The target is a bacterial protein containing a pyridoxamine 5'-phosphate oxidase N-terminal domain, and the binder is a 64-residue minibinder.

Target sequence: MFGLARSGVLATHGEHGFPHLVPIVFGVVDDDTIVTAVDHKPKTSSNLVRLKNIARNPLVSVLVNDYHEDWSTLWWARADGIATVTNQIEERLAASLVHRYEDYSNTPPVGPWITIRVERWSGWSADTARLHVREDPA

Starting binder sequence: EEEVIKVSSAGFRLLIRYILNSGPTSYEFYKEDGRYFFKFDKHVFELTKEQYRALRRMFFRFRQ

Computed backbone of the complex, before any changes:
């Protein structure tokens, strides 16, 4: 379910104790790593806030869900991890993000990059029978 | 202290059946000291790295 989500919410430790929440698009890499880039299209102060928050406290979460009126199909998933901000990123990690989105494939982001090393994956599902099943040999 | 259930190869198929027959449920995946854990319902399962990655893929990555 996390891998199917096209957007999520990045939570960082906000100034004065308030949580700070912003929408992100992201890629996922096999080593429990989430990659996102700071969206630079508008020169907004909100882009700087998430970077300042991560510098102050690198513990972050990413929440994904997908709302449907059929509530038996509802789910959410959350990754909790440690964020690092860099101006450059390994090509393999960048590809995990860039290849998921047409706009990024056309105009790759230039950074900064946020890389999250996930320590804990959590979730809830209304109906676990909808999970992708690959029957493994016993 | 929570009881940890080690999962054999045969036990992994039973665990998958248990998961798929459950109603609304929360779950967690985490690593600790090189060991791999999956919390589901009120149980903690210790998995091999391969079982952990396979099960996590089932929960967090779907094909369209």
């Amino acid at each position: 379910m996390f891998g199917l989500a096209r957007s999520g919410v990045l939570a960082t430790h906000g100034e004065h104790g308030f949580p700070h929440l912003v929408p992100i698009v992201f890629g996922v890499v096999d080593d429990d790593t989430i990659v996102t880039a700071v969206d630079h299209k508008p020169k907004t102060s909100s882009n700087l806030v998430r970077l300042k928050n991560i510098a102050r406290n690198p513990l972050v979460s990413v929440l994904v869900n997908d709302y449907h009126e059929d509530w038996s199909t509802l789910w959410w998933a959350r990754a909790d991890g440690i964020a690092t901000v860099t101006n450059q990123i390994e090509e393999r990690l960048a590809a995990s993000l860039v290849h998921r989105y047409e706009d990024y494939s056309n105009t790759p982001p230039v950074g900064p990059w946020i890389t999250i090393r996930v320590e804990r994956w959590s979730g809830w599902s209304a109906d676990t029978a909808r999970l992708h099943v690959r029957e493994d040999p016993a | 202290e929570e009881e940890v259930i080690k999962v054999s190869s045969a036990g992994f198929r039973l665990l998958i059946r248990y998961i798929l027959n459950s109603g609304p449920t929360s779950y967690e995946f985490y690593k600790e000291d090189g060991r791999y854990f999956f919390k589901f319902d009120k149980h903690v399962f210790e998995l091999t790295k391969e079982q952990y990655r396979a099960l996590r893929r089932m929960f967090f990555r779907f094909r369209q």

The site centres on a target strand running from Glu119 to Ser125. Around it lie the following stretch out to Val133, the target's N-terminus, and its acidic pair Asp31 and Asp32. The starting binder lays its second strand alongside the target strand, joined by backbone hydrogen bonds. Its first helix reaches target Thr128 and Val133, while its second meets target Phe2, Asp32, Trp121 and Leu131.

All structures and outcomes here are computed predictions, untested by experiment. Each round mutates the parent, meaning the best design so far. Residues belong to the binder unless marked as the target's.

Q: In round 1, is S26T+F62L an upgrade over the starting design for binding?

A: No, it is predicted to be a sideways move. On the second strand, Thr26 rests against target Trp124, which serine only grazed. In the tail, Leu62 meets target Asp31 and Trp121, where phenylalanine had no lasting partner. The added contacts bring no clear benefit, and the starting design remains the parent.

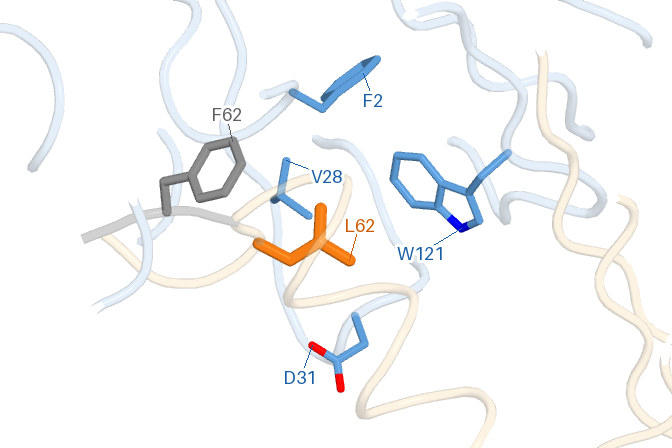
F62L near target Phe2, Val28, Asp31 and Trp121, with the old binder overlaid on the new pose, the old side chain gray, the new one orange and target residues blue. These views use one predicted model apiece and draw its polar contacts as dashes; the text follows the consensus of the predictions, so the two can differ.

Q: Does L20K+F60L reduce how well the binder holds onto the target?

A: No, the predicted hold becomes firmer. In the first helix, Lys20 gives up leucine's packing against target Val133. In the second, Leu60 keeps the backbone bonds to the target's N-terminus and the packing with target Phe2 and Trp121, but leaves target Ala77 and Ser122. Arg61 now reaches target Met1, and Phe62 target Phe2. The smaller leucine may let the tail settle closer, though neither mutation is tested alone. Both are carried forward.

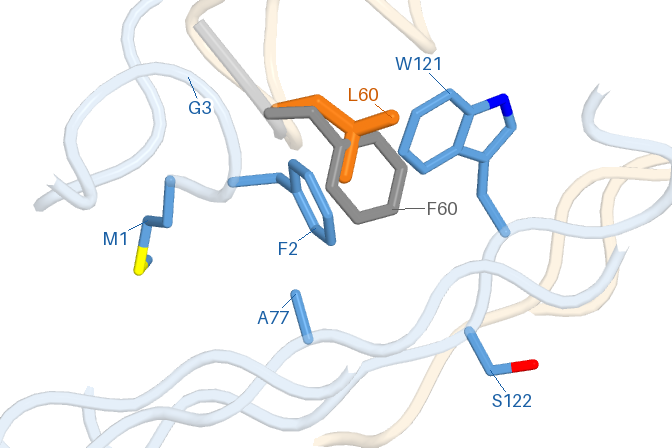
F60L among target Met1, Phe2, Ala77 and Trp121.

Q: After M58F+F62H, how well does this binder bind?

A: Probably far less well than before, by the prediction. Met58, in the second helix, lies against target Leu131 and Val133, whereas phenylalanine only brushes the former. His62 abandons the patch around target Phe2, Val28 and Trp121 that Phe62 covered. A rigid ring at 58 and a more polar one at 62 may each suit these greasy surfaces poorly. The parent stays.

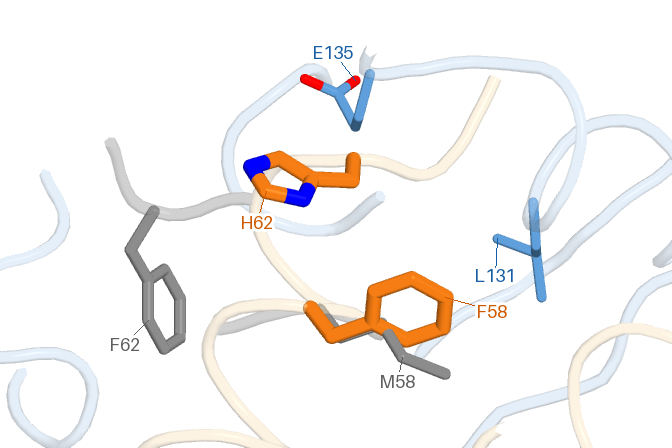
M58F+F62H near target Leu131 and Glu135, with the old binder overlaid on the new pose.

Q: Is Y27L+Q64Y an upgrade over the parent?

A: No, it is a large predicted downgrade. Leu27 keeps the strand's backbone bond to target Gly123 but loses tyrosine's packing across target Ser122, Gly123 and Trp124. Tyr64, at the previously free C-terminus, finds target Arg130, and the pose shifts. Glycine leaves an open spot on a strand, which a flat ring plausibly covers better than leucine. Neither mutation is kept.

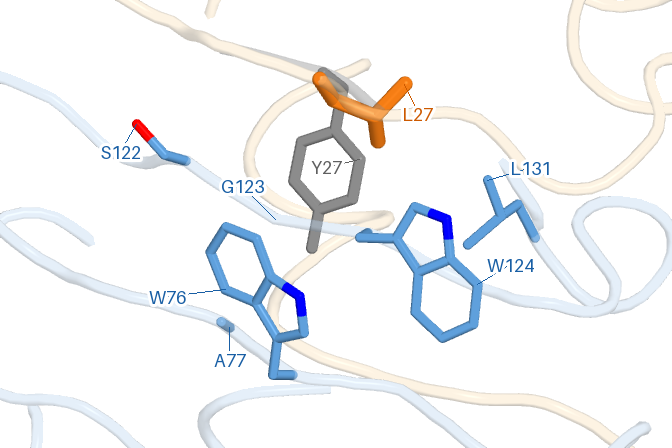
Y27L beside target Ser122, Gly123, Trp124 and Leu131.

Q: Does Y30P+R57A loosen the binder's hold?

A: Yes, the modelled hold is reduced. Pro30 loses tyrosine's packing against target Arg120, and proline, lacking a backbone NH, often disturbs a strand. Ala57 removes a salt bridge from the second helix to target Asp31, although Arg53 forms one instead. Either mutation could be responsible, and both are dropped.

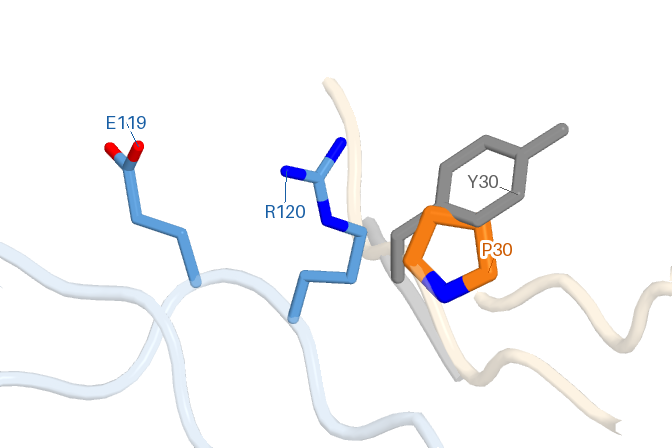
Y30P beside target Glu119 and Arg120.

Q: After P24A+T25A, how well does this binder bind?

A: It is expected to bind better than before. In the loop leading into the second strand, Ala24 makes a backbone hydrogen bond with target Ala126, where proline offered only packing. Ala25 preserves threonine's backbone bond to target Ser125. Gly23 gains hydrogen bonds to target Thr128, which Phe40 now touches too. Removing proline frees an NH and relaxes the loop, which probably extends the backbone pairing. Both mutations join the parent.

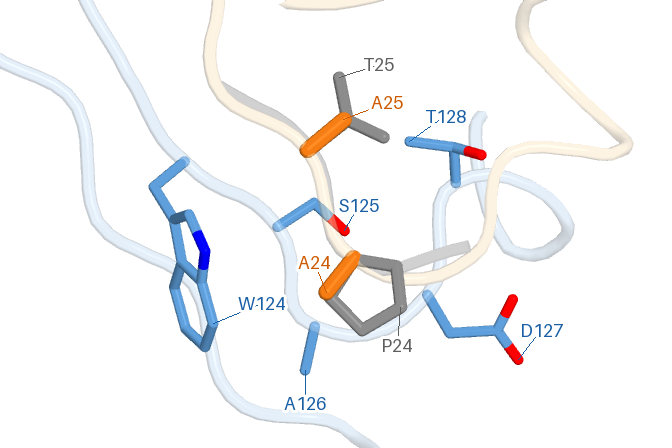
P24A+T25A along the target stretch from Trp124 to Thr128.

Q: Is S22Q+R61G an upgrade for binding?

A: Yes, it is a predicted upgrade. At the end of the first helix, Gln22 only skims target Thr128, as serine did. In the tail, Gly61 gives up arginine's packing with target Leu4 and His132. Elsewhere a few contacts lapse, but Lys20 settles against target Ala129, and Lys31 and Arg53 form salt bridges with target Asp32 and Asp31 respectively. The benefit may be indirect, perhaps through a more flexible tail. This becomes the parent.

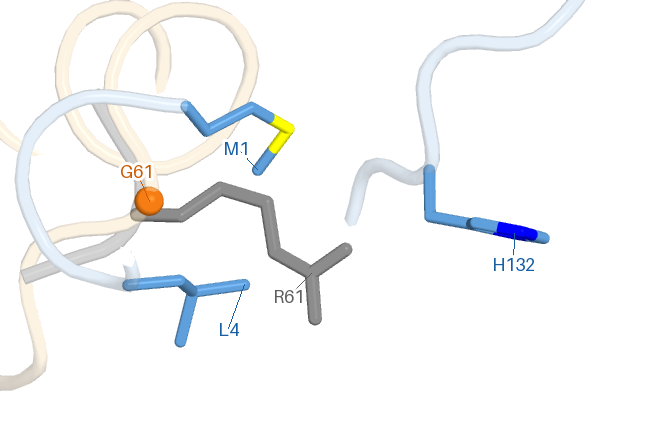
R61G near target Met1, Leu4 and His132.

Q: Does S26T+E50R weaken the hold on the target?

A: No, the computed hold is essentially unaffected. Thr26 again turns a glancing contact with target Trp124 into packing, again without clear benefit. Arg50 reverses a charge on the second helix but goes only from no contact to a faint one with target Ala138. The parent is unchanged.

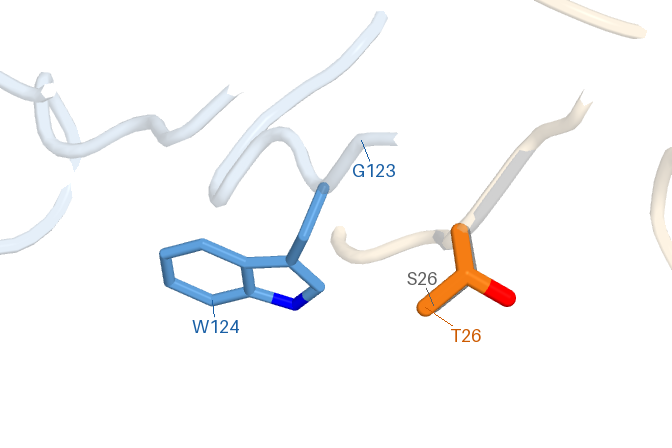
S26T beside target Gly123 and Trp124.

Q: After Y30F+L60M, how well does this binder bind?

A: Less well than before, the prediction suggests. Phe30 still leans on target Arg120, and Met60 keeps leucine's partners while adding target Met1 and Ala77. The contacts do not explain the decline. The missing hydroxyl or methionine's greater flexibility might matter, and neither mutation is retained.

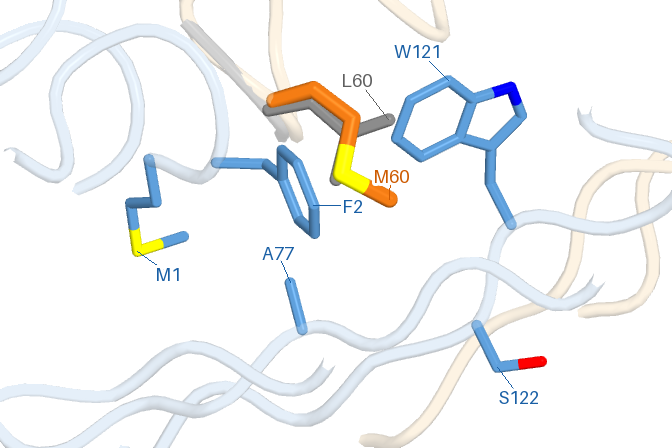
L60M among target Met1, Phe2, Ala77 and Trp121.

Q: Is I16Y+Y27L an upgrade over the parent?

A: No, it is modelled as a steep downgrade. In the first helix, Tyr16 presses against target Val133, which isoleucine hardly reached. Leu27 touches target Leu131 but again leaves target Ser122 to Trp124 uncovered, and the salt bridges to target Asp32 disappear. Two large setbacks now share Y27L, which points to the lost ring without isolating it. The parent stands.

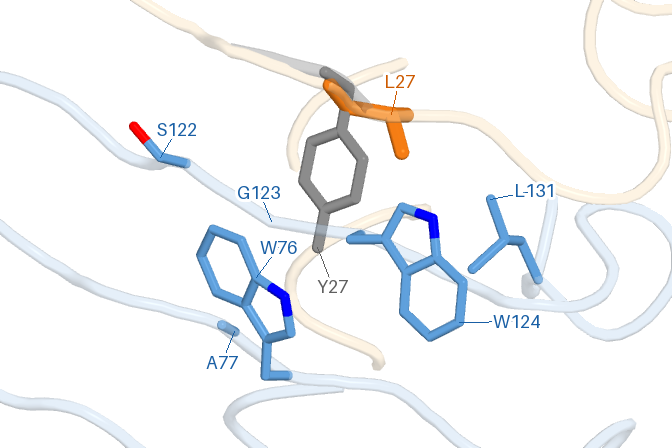
Y27L near target Trp76, Gly123, Trp124 and Leu131.

Q: Does G23H+S26W reduce the binder's grip?

A: Yes, the predicted grip is weaker. His23 keeps the backbone-to-backbone bond with target Thr128 but loses glycine's other hydrogen bond there, and Lys20 slips off target Ala129. Trp26 packs against target Trp76 and Trp124, well beyond serine's light touch, yet the pair still loses ground. The loop may need glycine's backbone freedom. Both mutations are discarded.

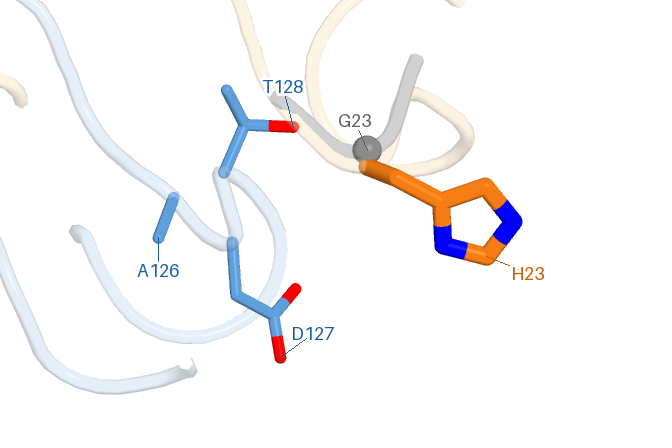
G23H beside target Ala126, Asp127 and Thr128.

Q: After F12I+A54S, how well does this binder bind?

A: About as well as before, by the prediction. Position 12 in the first helix and position 54 in the second have no persistent target contact before or after, which fits the lack of effect. The parent carries on without them.

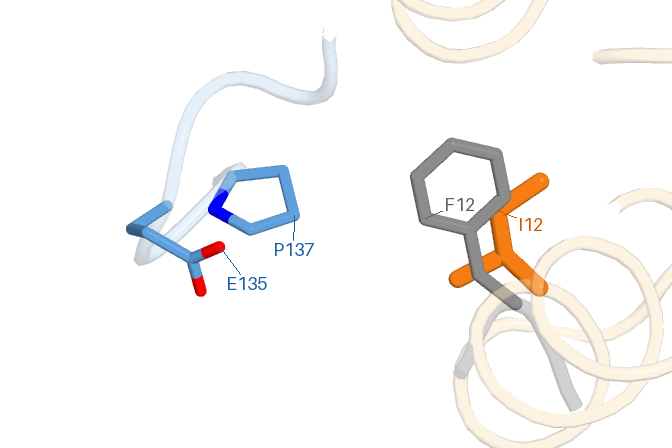
F12I with target Glu135 and Pro137.

Q: Is F12Y+L60Q an upgrade for binding?

A: No, it is a severe computed downgrade. Tyr12, like phenylalanine, makes no lasting target contact. Gln60 still bonds through its backbone to the target's N-terminus and touches target Trp121, but loses leucine's packing with target Phe2. Tyr27 also parts from target Trp124, and Met58 from target Leu131. A polar amide in a hydrophobic spot is the likelier cause. Neither mutation is kept.

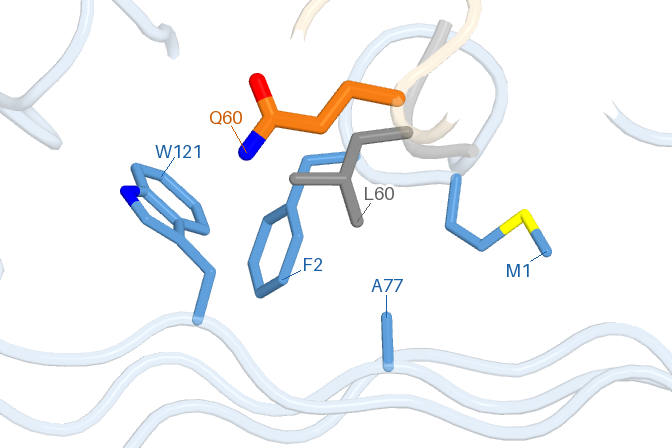
L60Q among target Met1, Phe2, Ala77 and Trp121.

Q: Does F12Q+R13H lessen the hold on the target?

A: Yes, the hold is predicted to weaken. Neither first-helix position engages the target steadily in either design, so direct contacts offer no explanation. Farther away, Lys20 leaves target Ala129 and the second helix rearranges its contacts with the target's acidic loop, suggesting an indirect effect. The parent stays.

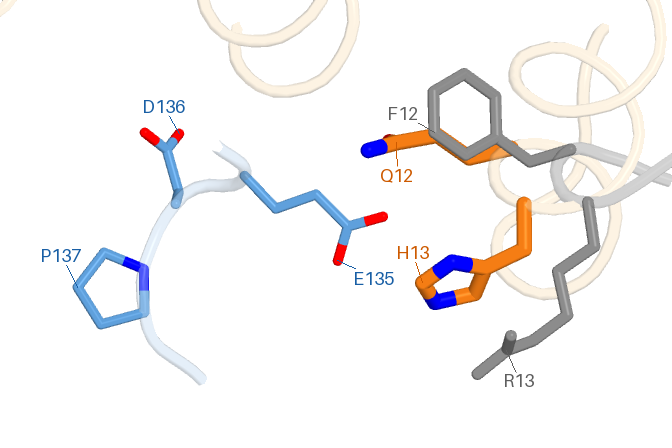
F12Q+R13H with target Glu135, Asp136 and Pro137.

Q: After F62I+Q64R, how well does this binder bind?

A: It is expected to bind about as well as before. Ile62 retains target Val28 and Trp121 while giving up target Phe2 and Gly3. Arg64 just grazes target Asp31, where glutamine had no steady partner. Position 62 seems to accept a hydrophobic side chain without a ring, but the parent is not replaced.

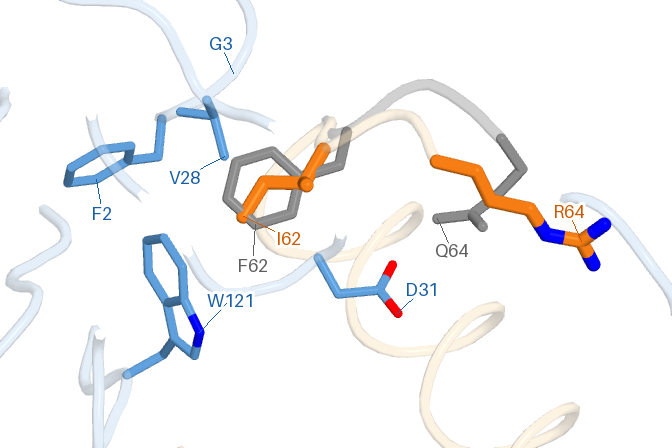
F62I+Q64R near target Phe2, Val28, Asp31 and Trp121.

Q: Is G23K+R53Y an upgrade over the parent?

A: No, it is a predicted downgrade. Like histidine earlier, Lys23 loses a hydrogen bond to target Thr128, and Lys20 again leaves target Ala129. Tyr53 rests against target Asp31 but has no charge to replace arginine's salt bridge. Either loss could matter, and both mutations are set aside.

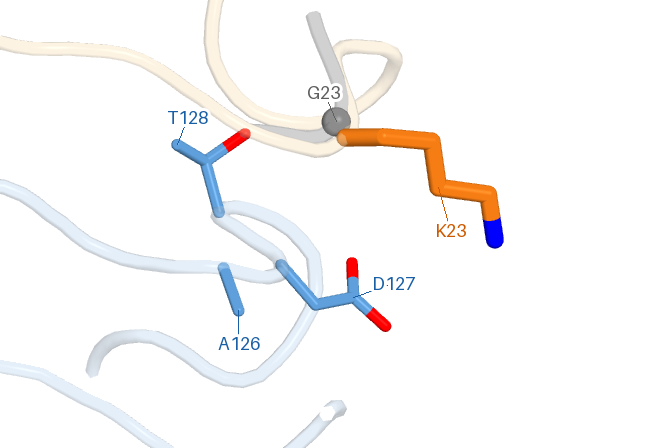
G23K beside target Ala126, Asp127 and Thr128.

Q: Does I16V+Y30I reduce how well the binder holds on?

A: Yes, the modelled hold is reduced. The shorter Val16 loses isoleucine's faint contact with target Val133. Ile30 still packs against target Arg120, while Arg56 loses its salt bridge to target Asp32. Every replacement of Tyr30 accompanies a decline, so its ring and hydroxyl together may suit the target arginine, though another mutation is always present. The parent is retained.

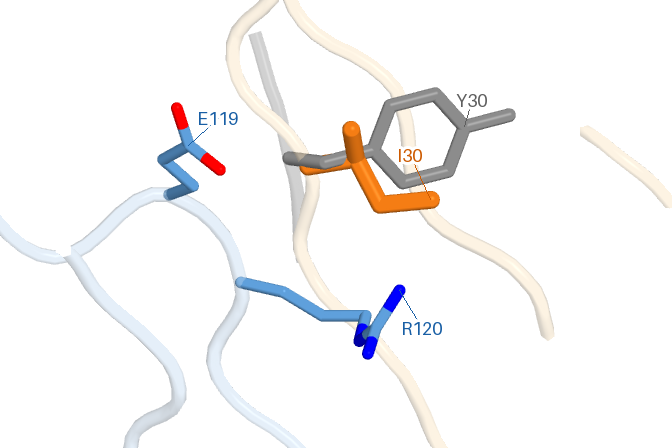
Y30I beside target Glu119 and Arg120.

The best design overall comes from round 7 and carries L20K+S22Q+P24A+T25A+F60L+R61G. It is predicted to bind far better than the starting design, and its interface is modelled with confidence.

Final binder sequence: EEEVIKVSSAGFRLLIRYIKNQGAASYEFYKEDGRYFFKFDKHVFELTKEQYRALRRMFLGFRQ

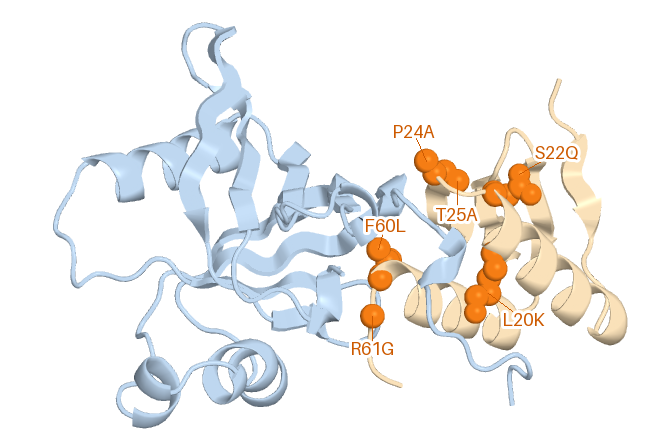
The whole final complex, with the target pale blue, the binder pale orange and side chains that differ from the start as orange spheres.

Against this target, the predictions favor an extended run of backbone pairing, with Gly23, Ala24, Ala25, Tyr27 and Phe29 bonded to target Thr128, Ala126, Ser125, Gly123 and Trp121 respectively. Small residues suit the start of that run. Tyrosine is preferred at 27, covering target Gly123 and its neighbours, and apparently at 30, against target Arg120.

Beside the strand, they favor hydrophobic side chains of fitting shape: methionine at 58 for target Leu131 and Val133, leucine at 60 for target Phe2 and Trp121, and phenylalanine or isoleucine at 62 for target Val28 and Trp121. Positive charges at 31, 53 and 56 complement target Asp31 and Asp32.

Because the mutations come in pairs, each single-position preference is an inference. With that caution, the predictions show no reward for extra packing at 26, and they argue against large residues at 23, proline at 24 or 30, leucine at 27, and polar side chains at 60 or 62.